# A nanobody against the mitochondrial 10 kDa heat shock protein

Target, the mitochondrial 10 kDa heat shock protein: IKFLPLFDRVLVERFTAETVTKGGIMLPEKSQGKVLQATVVAVGPGSVTQKGEIHPVSVKVGEKVLLPEYGGTKVILDDKDYFLFRDADILGKYVE

Starting nanobody, numbered sequentially along the chain: QVQLQESGGGLVQAGGSLRLSCAASGSIDSLLYVGWYRQAPGKQRELVAVITDVSTDYADSVKGRFTISRDNAKNTVYLQMDSLRPEDTAVYYCNARDRKNPSRDYWGQGTQVTVSS

A model of the two together, with the target as the first chain:
């Protein structure tokens, strides 16, 4: 299913936590901490100013970003978890 | 580990069309995204188009002329390039990121596209 975020919203897919410890034992999800790194998978067009100009989002599809510890809206598409954030709430992007 | 192989580049006259292919060695469903980048001589590499499970996106300079698509059965992503211009001349690279190792990007070797006037 396709998803187009509206305005300045950004859809991300969180990194999968590395869940295997040395020795092959899976840790419970609760003990792994919240994964704050994510990849941008869809972006909205940006916010519209009072003059009708588009102020685009600060990130592009494919970029790696750091998320805040709280906030965001979970979106399930085709049984896969995504998260929707406002552009301004994303803490930063990783550059090469 | 995913290996990417581009094909379909070549010499074409302005106004013409080419279709680039990026074949993946593994299942394309395991990839977070597949993107096409290009690099002209003396310029920085730039994103041209990208496809994820939920979206496509394009550089402004190619919107309406280029179309990215994928065929999961063939493990291949395509870039259909129409209305080509001399400024589209570049080496085009396929790029992907594995869902299981999202800190690692994979790159193909590149394919040359040359658009003559």
């Amino acid at each position: 299913i396709k998803f187009l975020p509206l305005f300045d919203r950004v859809l991300v897919e969180r990194f999968t936590a590395e869940t295997v410890t040395k020795g092959g034992i899976m840790l419970p999800e609760k003990s792994q901490g919240k994964v704050l790194q994510a990849t941008v998978v869809a972006v909205g067009p940006g916010s519209v100013t009072q003059k009708g100009e588009i102020h685009p989002v600060s990130v592009k599809v494919g970029e790696k970003v750091l998320l805040p510890e709280y906030g965001g809206t979970k979106v399930i598409l085709d049984d896969k978890d995504y998260f929707l954030f406002r552009d301004a709430d994303i803490l930063g992007k990783y550059v090469e | 580990q995913v290996q990417l192989q581009e094909s379909g580049g070549g010499l074409v006259q302005a106004g013409g069309s080419l279709r680039l292919s990026c074949a993946a060695s593994g299942s394309i469903d395991s990839l977070l995204y597949v993107g096409w980048y290009r690099q002209a001589p003396g310029k920085q590499r730039e994103l041209v188009a990208v496809i994820t499970d939920v979206s496509t996106d394009y550089a402004d300079s190619v919107k309406g002329r280029f179309t990215i698509s994928r065929d999961n059965a063939k493990n291949t992503v395509y870039l259909q390039m129409d209305s080509l211009r001399p400024e589209d001349t570049a080496v085009y690279y396929c790029n992907a990121r594995d869902r299981k190792n999202p800190s690692r990007d994979y790159w193909g070797q590149g394919t040359q596209v040359t658009v003559s006037s």

All structures and binding outcomes here are computed predictions, not measurements.

## The loops over the target's strands

With L32F, S55P and P102L in place, the binder is predicted to fall far behind the starting sequence. No reliable pose emerges. Originally, L32 in CDR1 rests on target E13 and T39, P102 in CDR3 touches target F15, and S55 in CDR2 hydrogen-bonds to the backbone of target V41. Proline lacks serine's hydroxyl and constrains the loop, which may contribute.

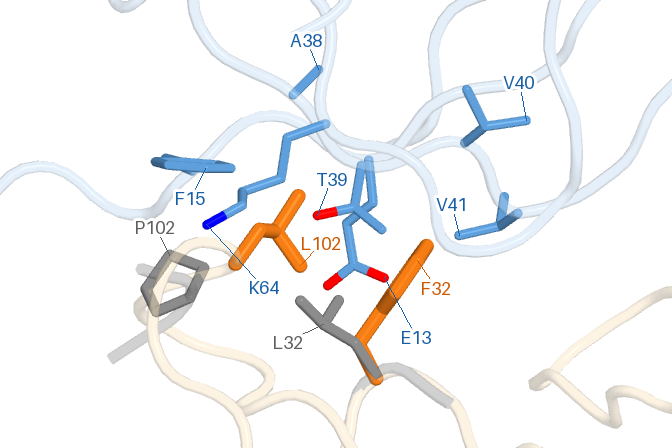
P102L and L32F overlaid on the earlier pose near target E13, F15 and T39, with old side chains gray, new ones orange and target residues blue. The close-ups each come from a single predicted structure, whose polar contacts are dashed; some don't hold up in repeat predictions, and the text doesn't count them.

Combining T52N, V54T and R97L sharply lowers predicted affinity. The complex becomes uncertain. All three original residues hydrogen-bond to the target's backbone: T52 at V41, V54 at F3 and R97 at G62. Leucine cannot replace arginine's polar group, and threonine puts a hydroxyl where valine meets target V41 and Y82.

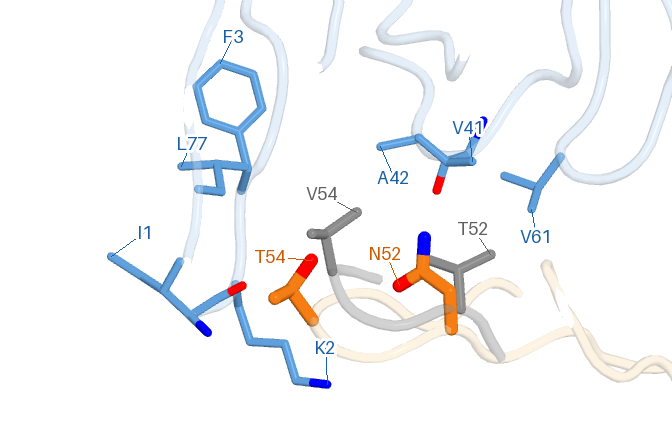
V54T and T52N overlaid on the earlier pose, with target F3 and V41.

Modeling suggests that, upon L32N and R99L, the binder loses affinity. Its placement is unresolved, but both original residues contact target E13. Asparagine is more polar than L32, and leucine cannot form R99's salt bridge, so either change could weaken this patch.

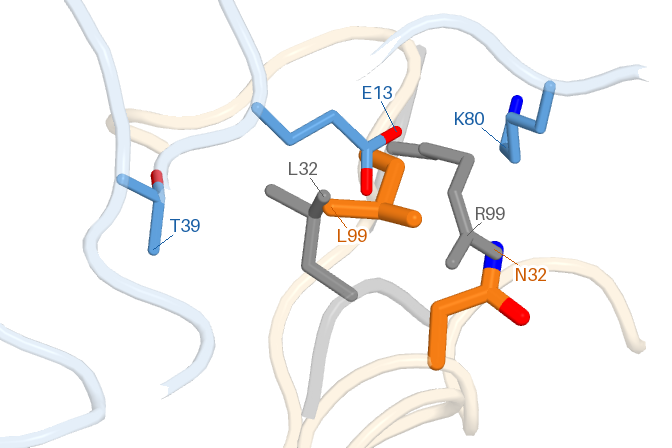
R99L and L32N overlaid on the earlier pose, with target E13, T39 and K80.

The variant carrying Y33G, V54L and S103L appears to bind far more weakly than the starting sequence. It has no dependable binding mode. Glycine removes the CDR1 ring that lies against target G62, while leucine at 54 may be an awkward fit beside target V41 and Y82. S103 originally bonds to target K64 through its backbone.

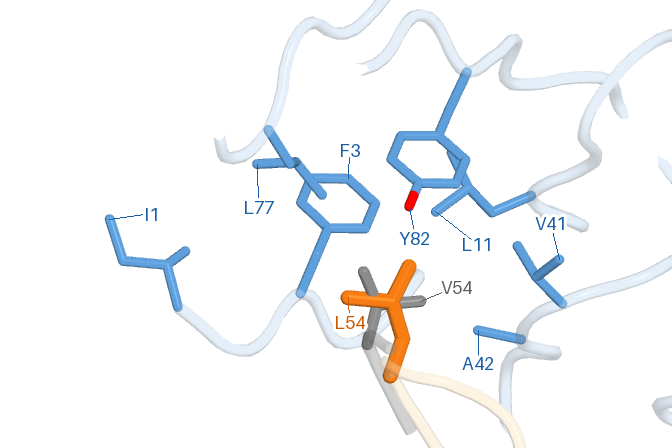
V54L among target F3, L11, V41, L77 and Y82.

## CDR3 and the surface from F15 to K80

Together, V50P, K100S and S103Y raise predicted affinity substantially. Y103 retains the backbone hydrogen bond to target K64, and adds packing against target F15 and a hydrogen bond to target Q37. The ring plausibly covers surface that serine cannot reach, though its effect is not isolated. In CDR2, P50 touches target V61 as valine did, now joined by Y33. S100 only grazes target E18, where K100 had no stable partner. This variant becomes the parent sequence.

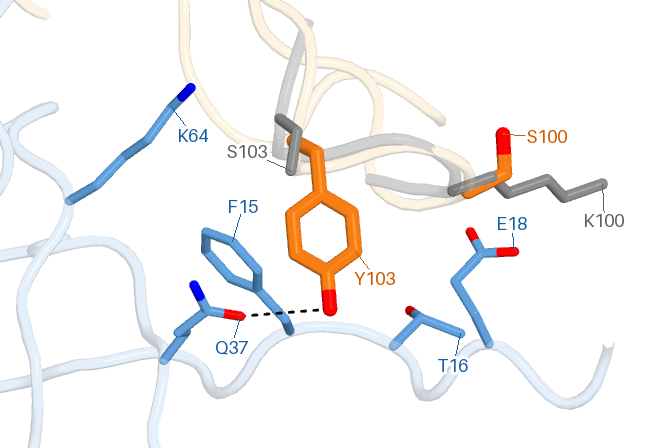
S103Y and K100S with target F15, E18, Q37 and K64.

Upon D29A and P102K, the modeled binder loses affinity. Position 29 in CDR1 makes no lasting contact in either form, but K102 gives up proline's packing on target F15. R99 also stops packing on target E13, and Y103 loses its bond to target Q37, suggesting that the flexible lysine unsettles CDR3.

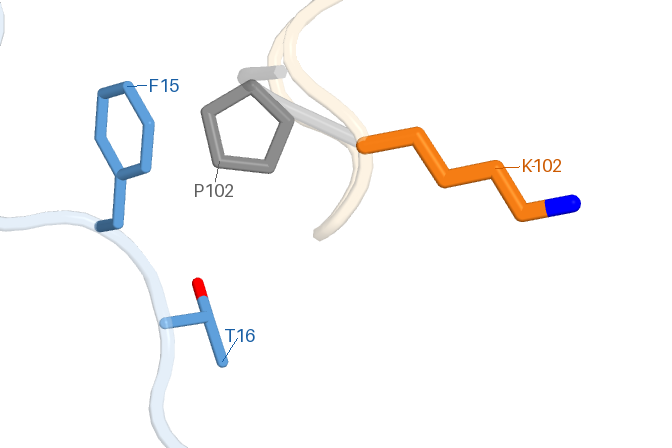
P102K beside target F15 and T16.

With D53Q and R97K, the binder is expected to fall well short of the parent sequence. In CDR2, the salt bridge from D53 to target K80 gives way to a hydrogen bond and packing. R97 hydrogen-bonds to target T39 and the G62 backbone, whereas K97 merely brushes target G62 and K64. Charge alone seems insufficient here: arginine's branched tip can reach several acceptors at once.

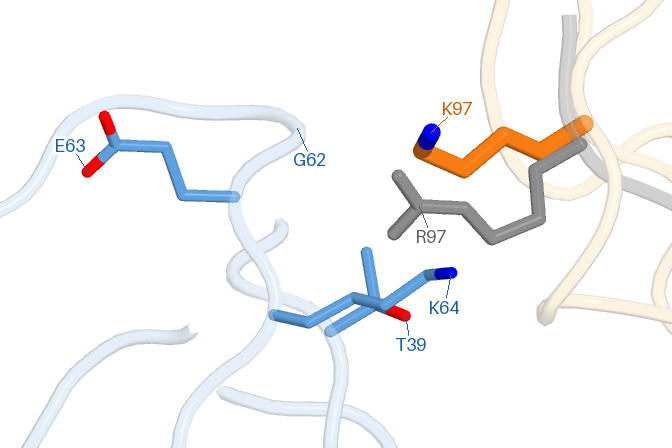
R97K with target T39, G62, E63 and K64.

The pair L32V and D53N raises predicted affinity. The smaller valine still covers target E13 and T39. N53 gives up the salt bridge to target K80 for only glancing contacts, and Y33 loses its contact with target V61. The contacts do not explain the gain, but both substitutions pass into the parent sequence.

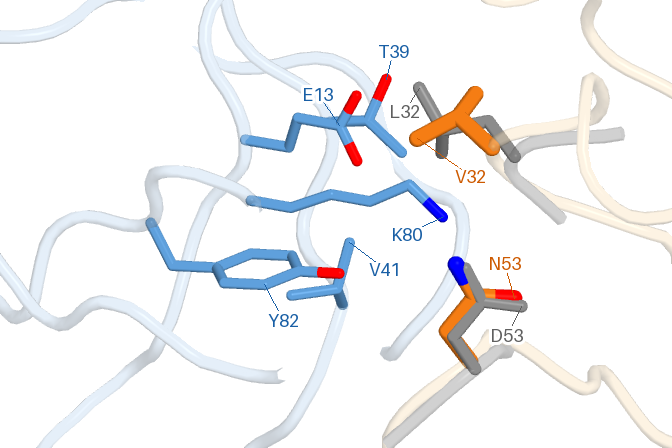
L32V and D53N with target E13, T39, K80 and Y82.

Modeling suggests that P102I and Y103F cost the binder affinity. I102 extends beyond target F15 to Q37, A38 and K64, and makes a backbone hydrogen bond to K64. F103 loses its own such bond and tyrosine's packing on target F15, E18 and Q37, while R97 loses its bond to target T39. Isoleucine appears to occupy the ring's place, in a poor exchange.

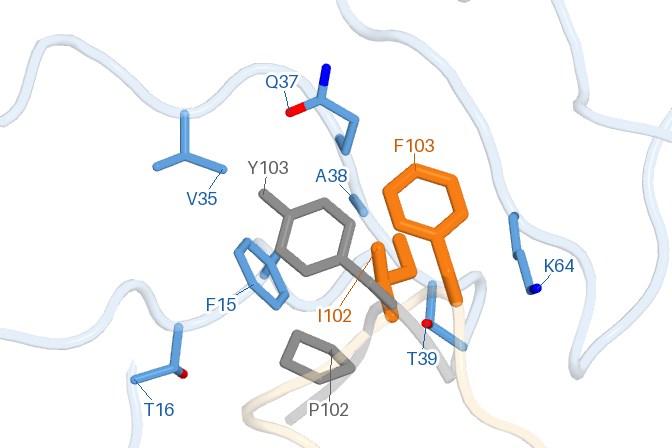
P102I and Y103F with target F15, Q37, A38 and K64.

## Around V41 and the charged contacts

With T52D, N53D and V54I in place, the binder is predicted to trail the parent sequence badly. No convincing complex forms. D52 would bring a negative charge to where threonine packs and hydrogen-bonds at target V41. Isoleucine might crowd the hydrophobic patch of target F3, L11, V41, L77 and Y82 that V54 occupies. D53, which replaces a loosely engaged asparagine, seems less suspect because earlier parents carried it.

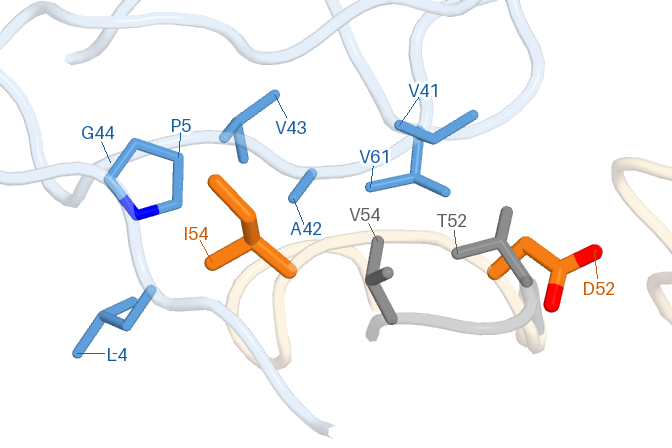
V54I and T52D overlaid on the earlier pose, with target V41, A42 and V43.

Introducing V32M, Y33R and P102S greatly lowers predicted affinity. The pose is too uncertain to interpret. CDR1 trades a compact valine against target E13 and T39 and a ring against target G62 for long, flexible chains, and CDR3 loses the proline against target F15. Any of these could matter.

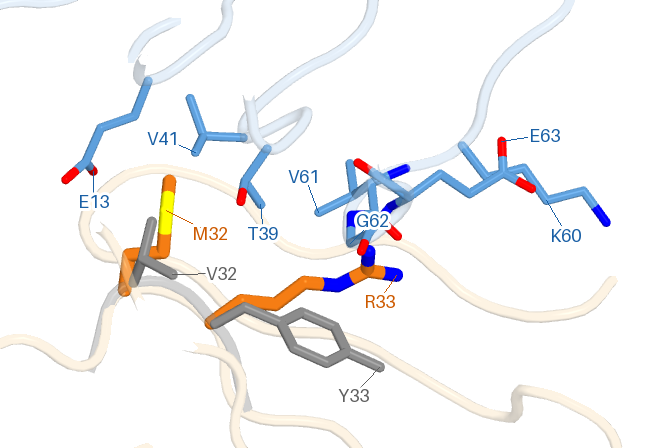
Y33R and V32M overlaid on the earlier pose, with target E13, T39 and G62.

Upon N53D, P102N and Y103F, the modeled binder gains affinity. D53 restores the salt bridge to target K80, and N102 keeps contact with target F15. This time F103 lies against target F15, Q37 and K64 and holds the backbone bond to K64, so tyrosine's hydroxyl looks dispensable given a suitable neighbor. Framework L47 also reaches target K60. All three substitutions are carried forward, with the credit undivided.

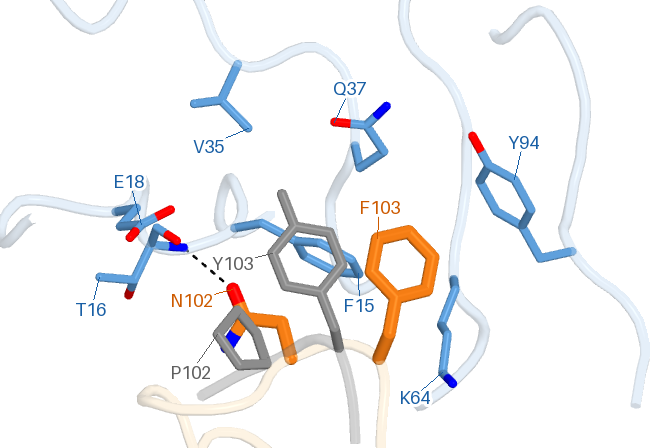
Y103F and P102N with target F15, Q37 and K64.

The variant with Y33N, R99Y and D105P appears far weaker in predicted binding than the parent sequence. Its docking is unreliable. The substitutions remove the ring over target V61 and G62 and both charged groups that pair CDR3 with the target, R99 with E13 and D105 with K64. That combined loss is a likely cause.

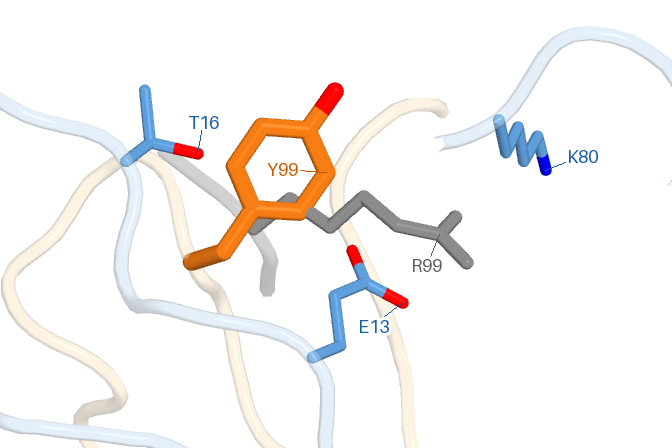
R99Y overlaid on the earlier pose, with target E13, T16 and K80.

S55N, R97E and R99S together cut predicted affinity severely. Again the model cannot place the binder with confidence. Glutamate might seem a good partner for nearby target K64, but it cannot donate R97's hydrogen bonds to target T39 and G62. S99 cannot form the salt bridge to target E13, and N55 adds bulk beside target V41 and A42.

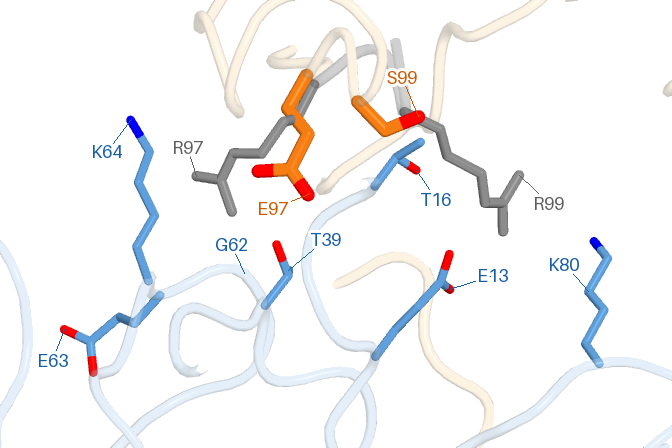
R97E and R99S overlaid on the earlier pose, with target E13, T39, G62 and K64.

## CDR2 and the neighborhood of K64

Modeling suggests that, with P50V, N102P and R104N, the binder loses affinity. V50 still meets target V61, and P102 touches target F15 and T19. N104 drops arginine's faint contact with target K64. More telling, perhaps, F103 no longer packs on target Q37, nor L47 on target K60, which suggests a small shift in seating.

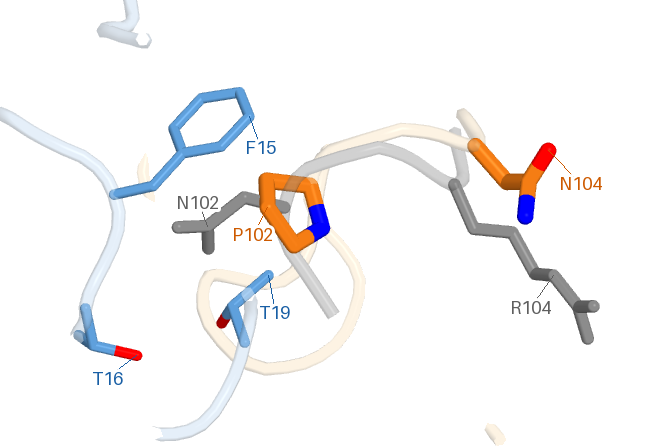
N102P and R104N near target F15, T16 and T19.

With V54R, R97K and F103W, the binder is expected to underperform the parent sequence by a wide margin. No trustworthy pose results. Arginine would push a long, charged chain against hydrophobic target V41, L77 and Y82. Lysine probably cannot match R97's hydrogen bonds, and tryptophan may be too large between target F15 and K64.

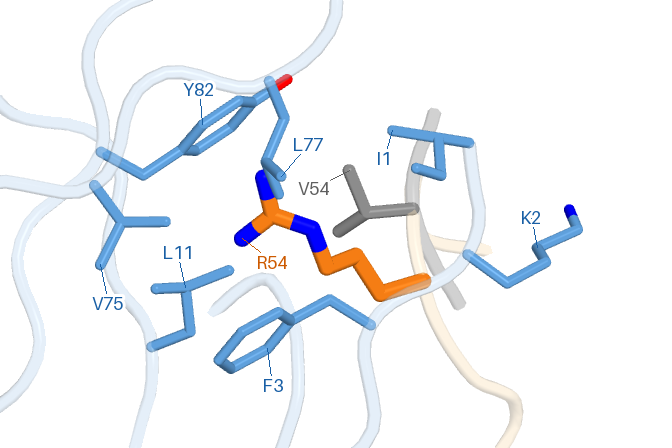
V54R overlaid on the earlier pose, with target F3, L11, L77 and Y82.

The combination of P50V, S55G and F103G lowers predicted affinity steeply. V50 keeps target V61, but G55 loses serine's bond to target V41 and packing on A42, and G103 only skims target F15 and K64. Y33 gains contact with target T39, while L47 leaves target K60. The two glycines probably cost both contact area and loop rigidity.

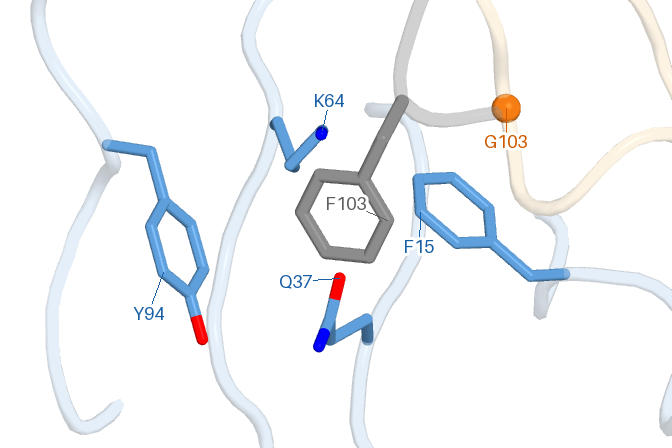
F103G with target F15, Q37 and K64.

Upon D53Q, V54M and D105Y, the modeled binder suffers a large loss of affinity. Q53 hydrogen-bonds to target Y82 and Y105 just reaches target E96, but the salt bridges to target K80 and K64 are gone. M54 touches more of the hydrophobic patch yet loses the backbone bond to target F3, and R97 and L47 lose packing too. Extra bulk seems a poor substitute for these polar contacts.

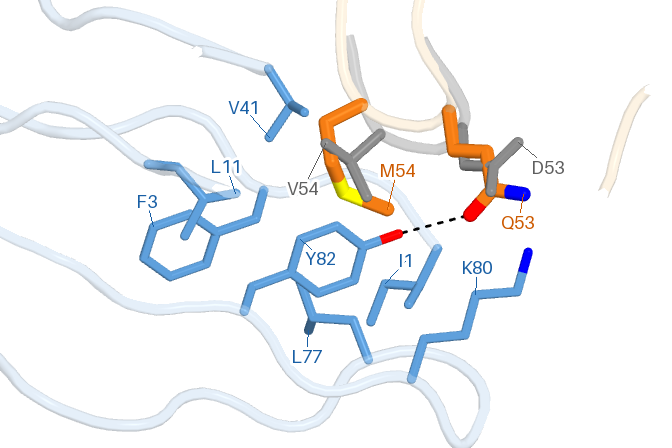
V54M and D53Q with target F3, V41, K80 and Y82.

With Y33D and R97K in place, the binder is predicted to bind much more weakly than the parent sequence. Its position is undefined. Both original residues meet target G62, so replacing the ring with a small acid and the arginine with lysine may undermine the same spot from two sides.

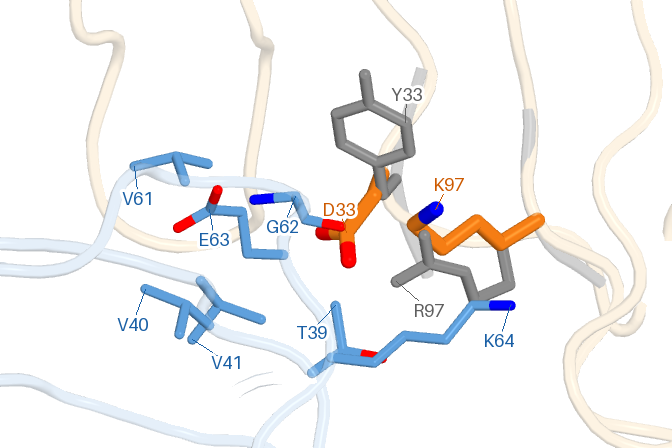
R97K and Y33D overlaid on the earlier pose, with target T39, V61 and G62.

## What this target wants from a binder

The best design overall carries L32V, V50P, K100S, P102N and S103F relative to the start. It has a confidently modeled interface and far better predicted binding.

Final sequence: QVQLQESGGGLVQAGGSLRLSCAASGSIDSLVYVGWYRQAPGKQRELVAPITDVSTDYADSVKGRFTISRDNAKNTVYLQMDSLRPEDTAVYYCNARDRSNNFRDYWGQGTQVTVSS

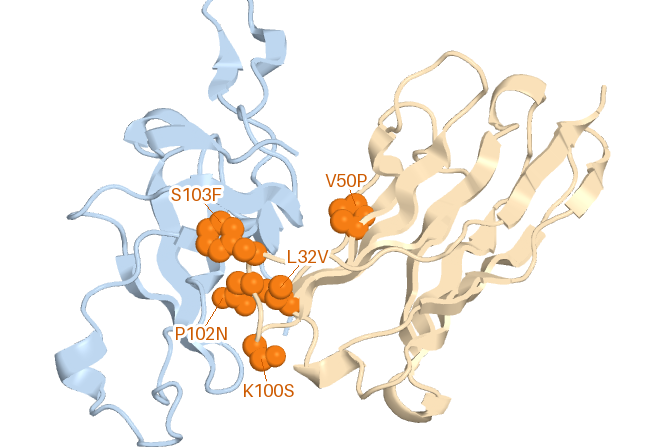
The final complex, with the target pale blue, the binder pale orange and side chains that differ from the start as orange spheres.

In CDR2, the predictions favor the small hydroxyl side chains of T52 and S55, bonded to the backbone of target V41, and a compact V54 against target V41, L77 and Y82. Aspartate at 53 pairs with target K80, although asparagine is tolerated. In CDR1, they favor valine at 32 over target E13 and T39, and tyrosine at 33 over target V61 and G62, with P50 alongside.

In CDR3, they favor R97 for hydrogen bonds to target T39 and G62, R99 opposite target E13, and D105 opposite target K64. Position 103 suits phenylalanine or tyrosine against target F15 and Q37, with a small neighbor at 102 that leaves the ring room.

The predictions argue against replacing Y33 or V54, putting even lysine at 97, stripping the CDR3 salt bridges, or placing glycine at contact positions. Every variant changes several residues at once, so these preferences are inferences from combinations.